User: The target is a DUF982 domain-containing protein from the Rhizobium/Agrobacterium group.

Target sequence: MSISWNIPVELQFPSSGRVSVSGPQEALDYLLAIWPTEDGELYMKCKAACMEALEGVTPVEEARTIFQSAAAEVGIGLGPNQVRPS

Starting nanobody, numbered sequentially: QVQLQESGGGLVQPGGSLRLSCAASGRISNVFLMSWFRQAPGKEREFVATAAFFTGRNFYADSVQGRFTVSRDNAKNTVYLQMNSLKPEDTAVYYCAIIVRVRLGEIPQYWGQGTQVTVSS

Computed backbone of the complex, before any changes:
């Protein structure tokens, strides 16, 4: 991969299951293809941040932080506050 | 400027197959998604399939899963839709769509003119 995050972001999509997203390029694939909403505030911010990271305008790890927030906005993130079912 | 040309549509009997093609030309630097949509008369345009560039994953509408296969040839900026086991419900105008990067901060979506697929006895 030409641009990657130090730690991938883990997501749980309702239809596609668990995926591991390694950077802003892969994030754009998911944001553009199967993201659960197209009108979230953080969704819009995240698309911009990922594109800016690909262009070298924004640090790649900043885009990662925004991507985690966009995932939380739609309830697919595997963040530190989530409780896994037993 | 980006132009899309669909081809491969036509009339086919139920159970038959067609292969659609869509070639993108013009000023293209990066093609993120190459997708197919369709619109039947009196209905809203609906998603059919997409081929993602970075992950290499393909996504399908439930109504076509297992019957249609999307693929892309990145060297030719061309996306294909292999349609098998066609049903009358698949009758529609099929549109190619691509999402490209043209400049900093812009990822516009471009649409083809459409190709008619008719599934009838």
């Amino acid at each position: 991969m030409s641009i990657s995050w130090n730690i991938p972001v883990e997501l749980q999509f309702p239809s596609s299951g668990r995926v591991s997203v390694s950077g802003p390029q892969e994030a754009l694939d998911y944001l553009l293809a199967i993201w659960p909403t197209e009108d979230g505030e953080l969704y819009m911010k995240c698309k911009a941040a990922c594109m800016e990271a690909l262009e070298g305008v924004t640090p790649v790890e900043e885009a990662r932080t925004i991507f985690q927030s966009a995932a939380a906005e739609v309830g697919i993130g595997l963040g530190p506050n989530q409780v896994r079912p037993s | 400027q980006v132009q899309l040309q669909e081809s491969g549509g036509g009339l086919v009997q139920p159970g038959g197959s067609l292969r659609l093609s869509c070639a993108a030309s013009g000023r293209i630097s990066n093609v993120f998604l190459m997708s197919w949509f369709r619109q039947a008369p009196g209905k809203e345009r609906e998603f059919v399939a997409t081929a993602a560039f970075f992950t290499g994953r393909n996504f399908y509408a439930d109504s076509v899963q297992g019957r249609f296969t999307v693929s892309r040839d990145n060297a030719k900026n061309t996306v294909y839709l292999q349609m098998n086991s066609l049903k009358p419900e698949d009758t529609a105008v099929y549109y190619c769509a691509i999402i490209v990067r043209v400049r900093l901060g812009e990822i516009p979506q471009y649409w083809g003119q459409g190709t008619q697929v008719t599934v009838s006895s």

All structures and outcomes here come from computation, with nothing measured by experiment.

The first mutant is T55→N, in the binder's CDR2. The threonine touches target E26, D29 and Y30, and hydrogen-bonds to D29 through both side chain and backbone. What happens?

Reply: The modelled interface deteriorates, and the mutant has no reliable placement on the target. Asparagine can also form hydrogen bonds, but its longer, unbranched side chain may not reproduce threonine's fit against D29.

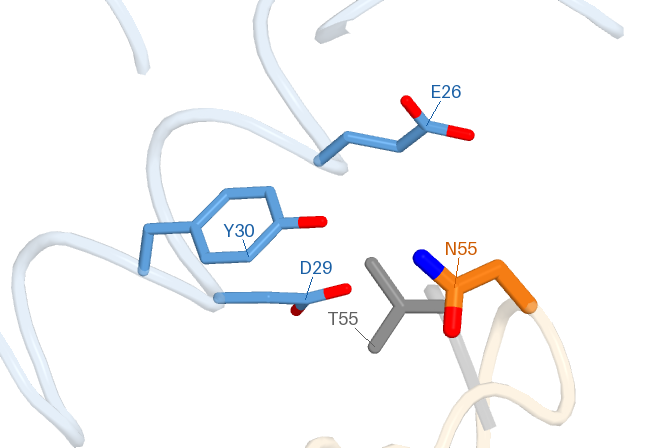
T55→N near target E26, D29 and Y30, with the old side chain gray, the new one orange and target residues blue. In every panel, a dashed line is a polar contact in that particular model; a bond that most other predictions lack is treated as absent in the text.

User: What about R101→Y + V102→T in CDR3? The arginine forms a salt bridge with target E55, while the valine has no consistent contact.

Reply: The modelled interface deteriorates, leaving the pose uncertain. Losing the salt bridge could matter, as could an altered loop shape, but the two replacements cannot be separated.

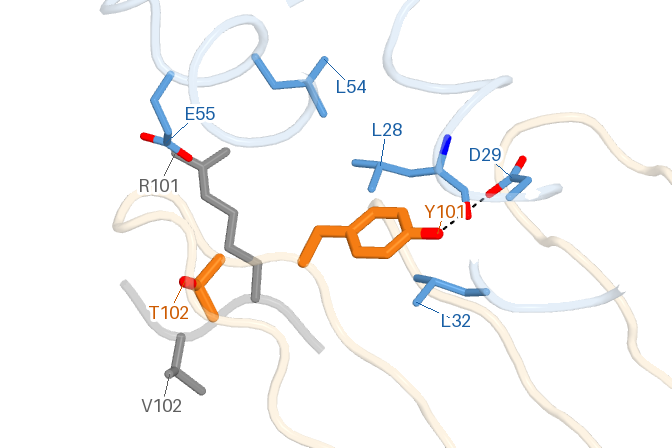
R101→Y + V102→T with target L28, D29, L32, L54 and E55.

User: And R57→K + R101→T? Binder R57, in CDR2, lies against target Y30 and hydrogen-bonds to it, and R101 pairs with target E55.

Reply: Here the modelled interface deteriorates, with no dependable pose. Lysine lacks arginine's flat end group, and threonine is probably too short to reach E55. Either could be responsible.

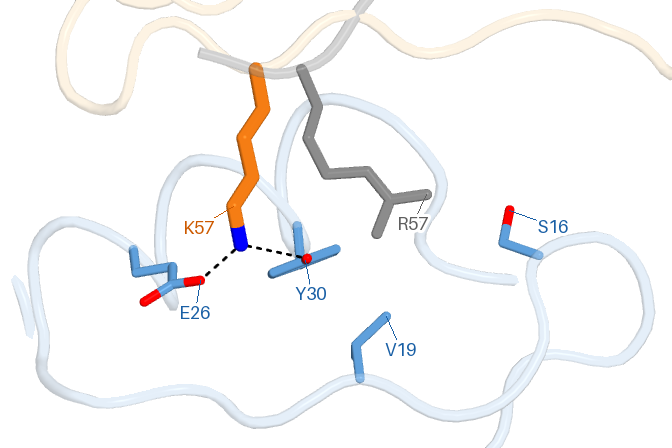
R57→K beside target S16, V19, E26 and Y30.

User: Binder I107, in CDR3, rests against target L32 and M51. How does I107→P fare?

Reply: It makes the modelled interface deteriorate, and no clear binding position emerges. Proline offers those hydrophobic residues less side chain and constrains the backbone, which may distort the loop.

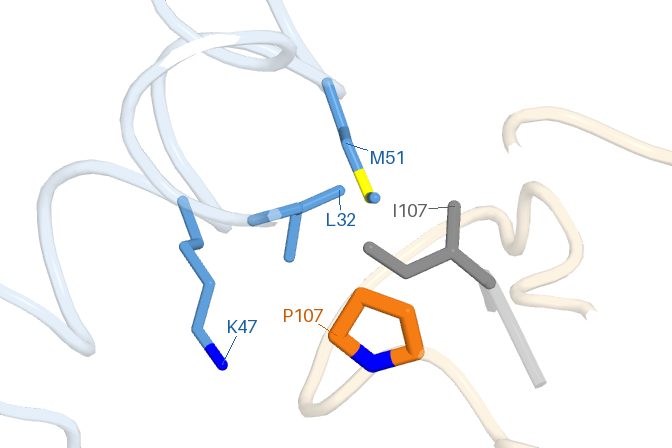
I107→P facing target L32, K47 and M51.

User: What does F53→W do? This CDR2 phenylalanine only grazes target D29.

Reply: The modelled interface deteriorates and the placement becomes unreliable. So marginal a contact does not explain that, though the larger ring might disturb neighbouring CDR2 residues.

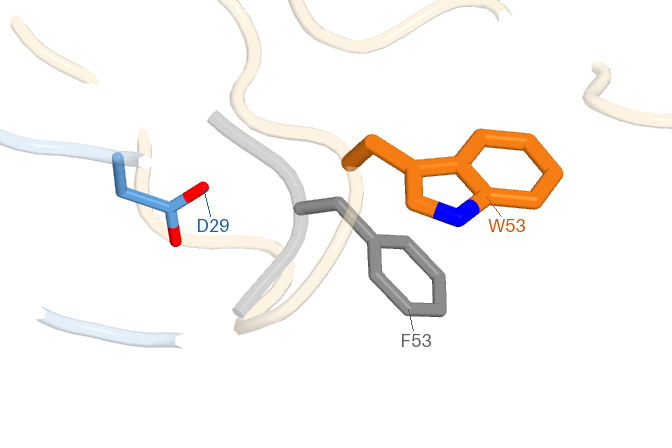
F53→W near target D29.

User: Suppose R101→H alone replaces the arginine that pairs with target E55.

Reply: The result is a modelled interface that deteriorates, without a trustworthy pose. Histidine is shorter and mostly uncharged, so it probably gives up the salt bridge without supplying an equivalent contact.

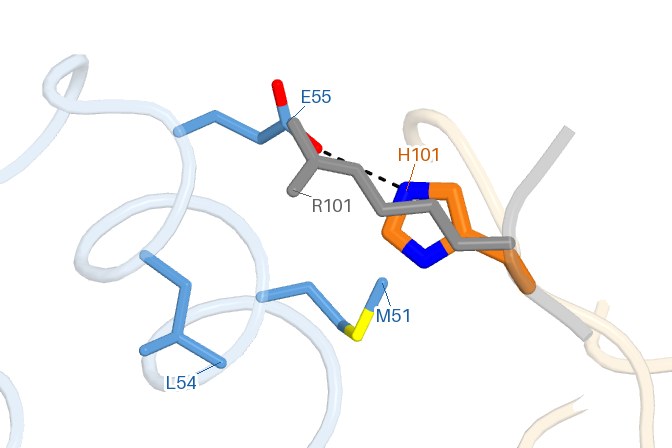
R101→H with target M51, L54 and E55.

User: Next is R57→L + R101→Y. These arginines provide a hydrogen bond and side-chain contact to target Y30, and the salt bridge to target E55.

Reply: The modelled interface improves greatly, and this mutant becomes the incumbent. Binder L57 keeps contact with Y30 without the hydrogen bond. Binder Y101 lies against target M51 and E55 and hydrogen-bonds to E55, plausibly serving both a hydrophobic and a polar neighbour. Neither replacement earns sole credit, and the earlier loss with R101→Y + V102→T suggests that the tyrosine's value depends on its company.

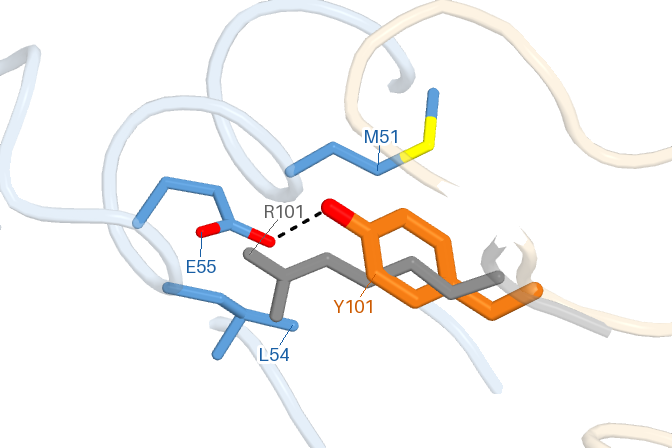
R101→Y with target M51, L54 and E55.

User: On that incumbent, what about F59→K + Y101→E? Binder F59, in CDR2, covers target Y30, A33 and I34, while Y101 meets target M51 and E55.

Reply: The modelled interface deteriorates sharply, and the pose is no longer credible. Both replacements look unfavorable, since lysine brings a charge to a hydrophobic patch and glutamate would face the like charge of E55.

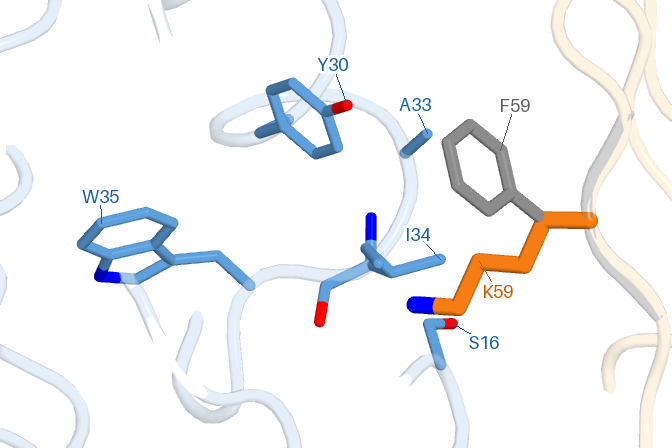
F59→K, overlaid on the earlier design's pose, with target S16, Y30, A33, I34 and W35.

User: How about F53→L + F59→I? The first ring just brushes target D29, and the second spans target Y30, A33 and I34.

Reply: With this pair the modelled interface deteriorates. Binder L53 has no stable contact, and I59 keeps Y30 and I34 but misses A33, although framework F47 now reaches target I34. Isoleucine may cover the patch less fully than a ring, but position 53 could contribute too.

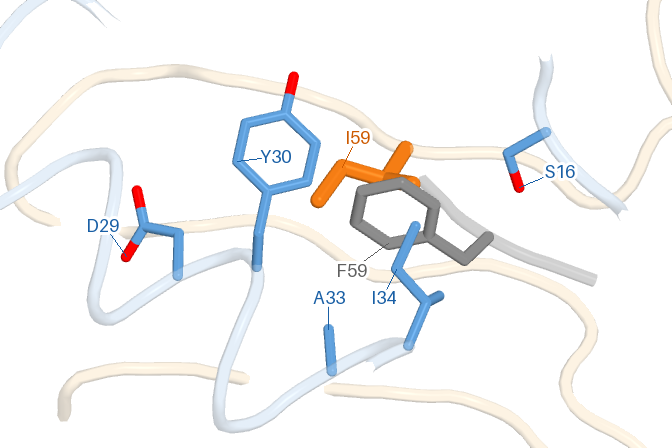
F59→I with target S16, D29, Y30, A33 and I34.

User: Binder F32, in CDR1, sits against target L32. What comes of F32→I?

Reply: The modelled interface improves, giving a new incumbent. Binder I32 still touches target L32, while binder L57 loses its contact with target Y30. The contacts do not explain the gain, though a more compact hydrophobic side chain may sit better here.

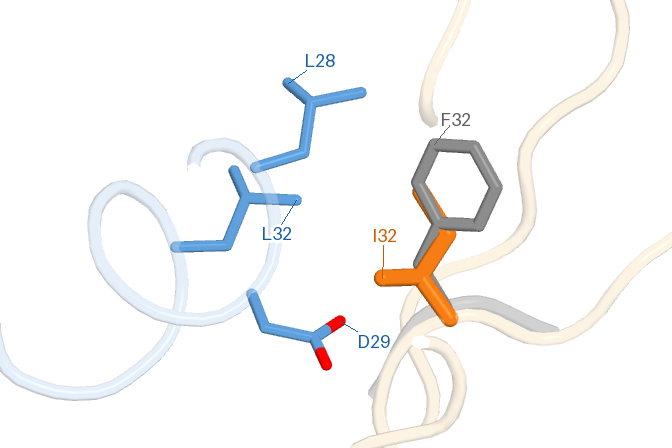
F32→I near target L28, D29 and L32.

User: Now L33→A + F54→L. Binder L33, in CDR1, touches target L32 and A33. Binder F54, in CDR2, touches target Q25 and D29, with a backbone hydrogen bond to D29.

Reply: The modelled interface deteriorates badly, with no convincing placement. Alanine probably leaves a gap over the target's hydrophobic residues, and leucine lacks the flat ring that lay by Q25. Their shares of the loss are unknown.

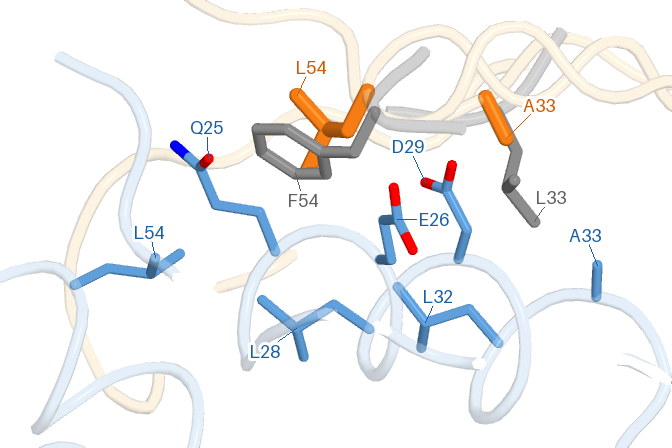
L33→A + F54→L, superimposed on the earlier design's pose, with target Q25, E26, L28, D29, L32, A33 and L54.

User: And F59→Y + Y101→K? Binder F59 lies over target Y30, A33 and I34, and Y101 touches target M51 and hydrogen-bonds to E55.

Reply: By a wide margin, the modelled interface deteriorates, and the pose is unresolved. Lysine could in principle pair with E55, but it gives up the ring against M51. The added hydroxyl at 59 may also crowd a nonpolar site.

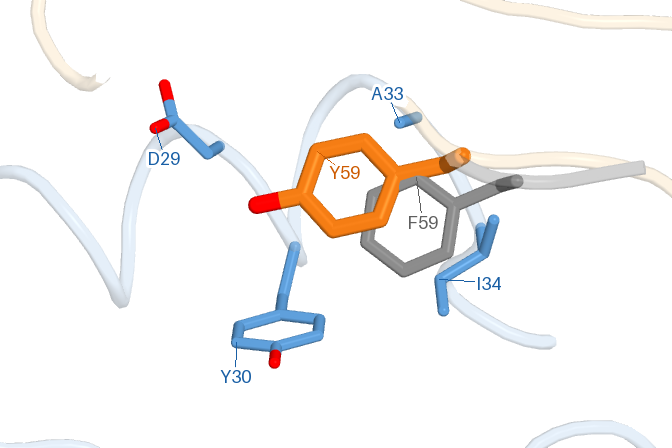
F59→Y with target D29, Y30, A33 and I34.

User: What follows from V31→T + F54→H? Binder V31, in CDR1, has no lasting contact. F54 meets target Q25 and D29, and its backbone bonds to D29.

Reply: The modelled interface improves, and both replacements enter the incumbent. Binder T31 stays off the target, and H54 keeps only Q25. Binder T55 loses its backbone bond and close packing with D29, along with its Y30 contact, but retains the side-chain hydrogen bond to D29.

Meanwhile binder L33 gains target D29, F47 gains I34, and T50 gains A33. This suggests that the nanobody settles into a slightly different seat. A smaller polar ring may suit Q25, but neither replacement is tested alone.

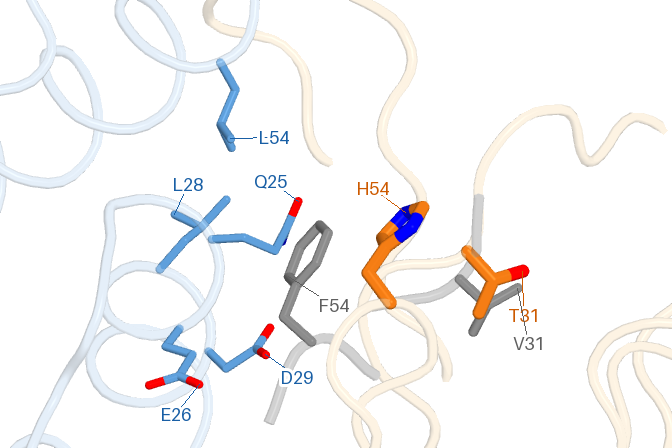
V31→T + F54→H with target Q25, E26, L28, D29 and L54.

User: Binder T55 now touches target Q25 and E26 and hydrogen-bonds to D29. What about T55→M?

Reply: The modelled interface deteriorates steeply, and no pose can be trusted. Methionine is bulkier and has no hydroxyl to offer D29. Taken with the asparagine mutant, this suggests that both threonine's compact shape and its hydroxyl matter.

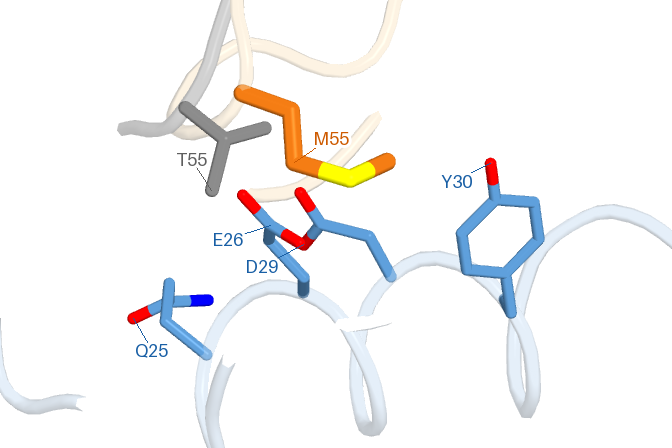
T55→M among target Q25, E26, D29 and Y30.

User: In the incumbent, binder L57 contacts target E26 and Y30. What does L57→R, restoring the starting residue, do?

Reply: The modelled interface deteriorates markedly. Arginine lies against Y30 and hydrogen-bonds to it, binder H54 and T55 form backbone bonds to D29, and T55 nestles against D29 again. However, the contacts from binder L33 to D29, F47 to I34 and T50 to A33 vanish.

Arginine seems to draw the binder back toward its earlier seat, and the extra hydrogen bonds do not compensate. This single replacement shows that leucine is preferred in this background.

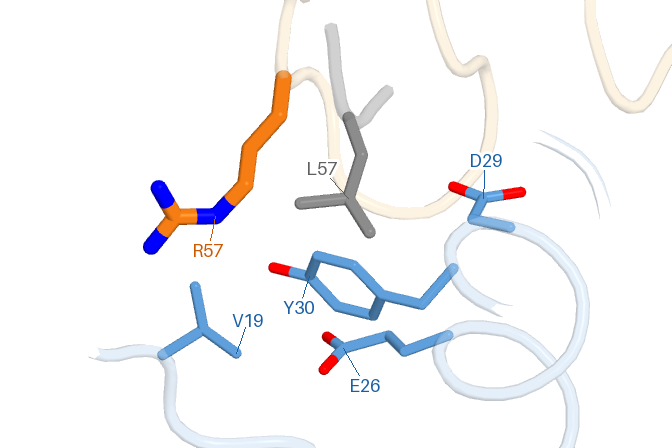
L57→R with target V19, E26, D29 and Y30.

User: Consider A52→G + I107→F. Binder A52, in CDR2, sits against target D29, and I107 against target L32 and M51.

Reply: For this mutant the modelled interface deteriorates. Binder F107 keeps L32 and M51 and adds target L28 and K47, and L57 gains D29, but G52 hardly reaches D29. The F47–I34 and T50–A33 contacts disappear, as does Y101's hydrogen bond to E55. The larger ring may displace the binder, or glycine may loosen CDR2.

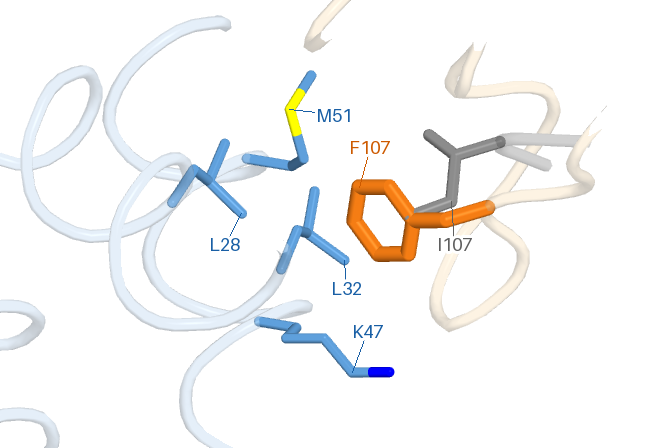
I107→F with target L28, L32, K47 and M51.

User: What about I99→L + I107→F? Both CDR3 isoleucines touch target L32, and I107 also meets M51.

Reply: Again the modelled interface deteriorates. Binder F107 makes the same broader contacts, but L99 only skims target L32, and binder L33, F47 and T50 lose D29, I34 and A33 respectively. Both F107 mutants lose the F47 and T50 contacts, hinting that the ring gains local contact at the expense of the overall fit, although it is never tested alone.

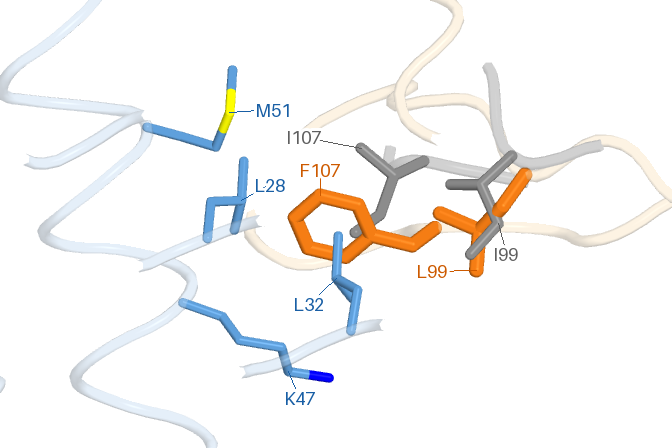
I99→L + I107→F with target L28, L32, K47 and M51.

User: And F59→Y + I107→W? Binder F59 now touches target D29, Y30, A33 and I34, while I107 meets target L32 and M51.

Reply: The modelled interface deteriorates severely, leaving no well-defined pose. Tryptophan may be too bulky at 107, and the hydroxyl may be unwelcome at 59. Both Y59 mutants fare badly, but each carries a second replacement.

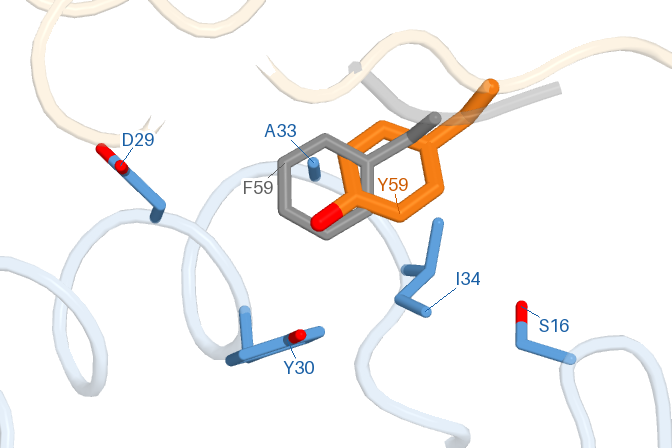
F59→Y with target S16, D29, Y30, A33 and I34.

User: Which design is best overall, and what does this target want?

Reply: The best carries V31→T + F32→I + F54→H + R57→L + R101→Y. Its modelled interface improves greatly on the start and is predicted with confidence.

Final sequence: QVQLQESGGGLVQPGGSLRLSCAASGRISNTILMSWFRQAPGKEREFVATAAFHTGLNFYADSVQGRFTVSRDNAKNTVYLQMNSLKPEDTAVYYCAIIVYVRLGEIPQYWGQGTQVTVSS

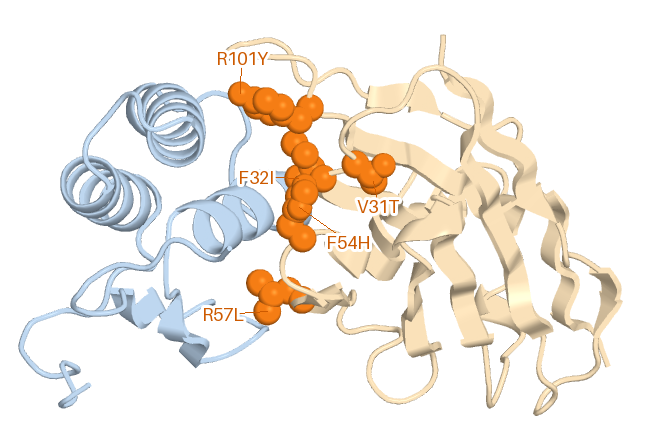
The whole final complex, with the target pale blue, the binder pale orange and side chains that differ from the start as orange spheres.

The predictions favor mostly hydrophobic coverage of the target's helical surface from Q25 to I34 and around M51. Binder I32, L33, I99 and I107 surround target L32 with aliphatic side chains. Binder F59 lays a nonpolar ring across target Y30, A33 and I34, flanked by F47 and T50, while L57 meets target E26 and Y30.

At the polar spots, they favor a small hydroxyl-bearing residue at binder 55 for target D29, with A52 close by and H54 against target Q25. Binder Y101 touches target M51 and hydrogen-bonds to E55, and L104 covers target M51 and E52.

The clearest things to avoid are longer side chains at binder 55, arginine at 57 in the final background, tryptophan at 53 and proline at 107. Paired replacements also argue, less firmly, against large rings at 107, polar groups at 59, lysine or glutamate at 101, and trimming 33 or 52. Throughout, the predictions favor a good overall fit above extra hydrogen bonds or contacts at any one residue.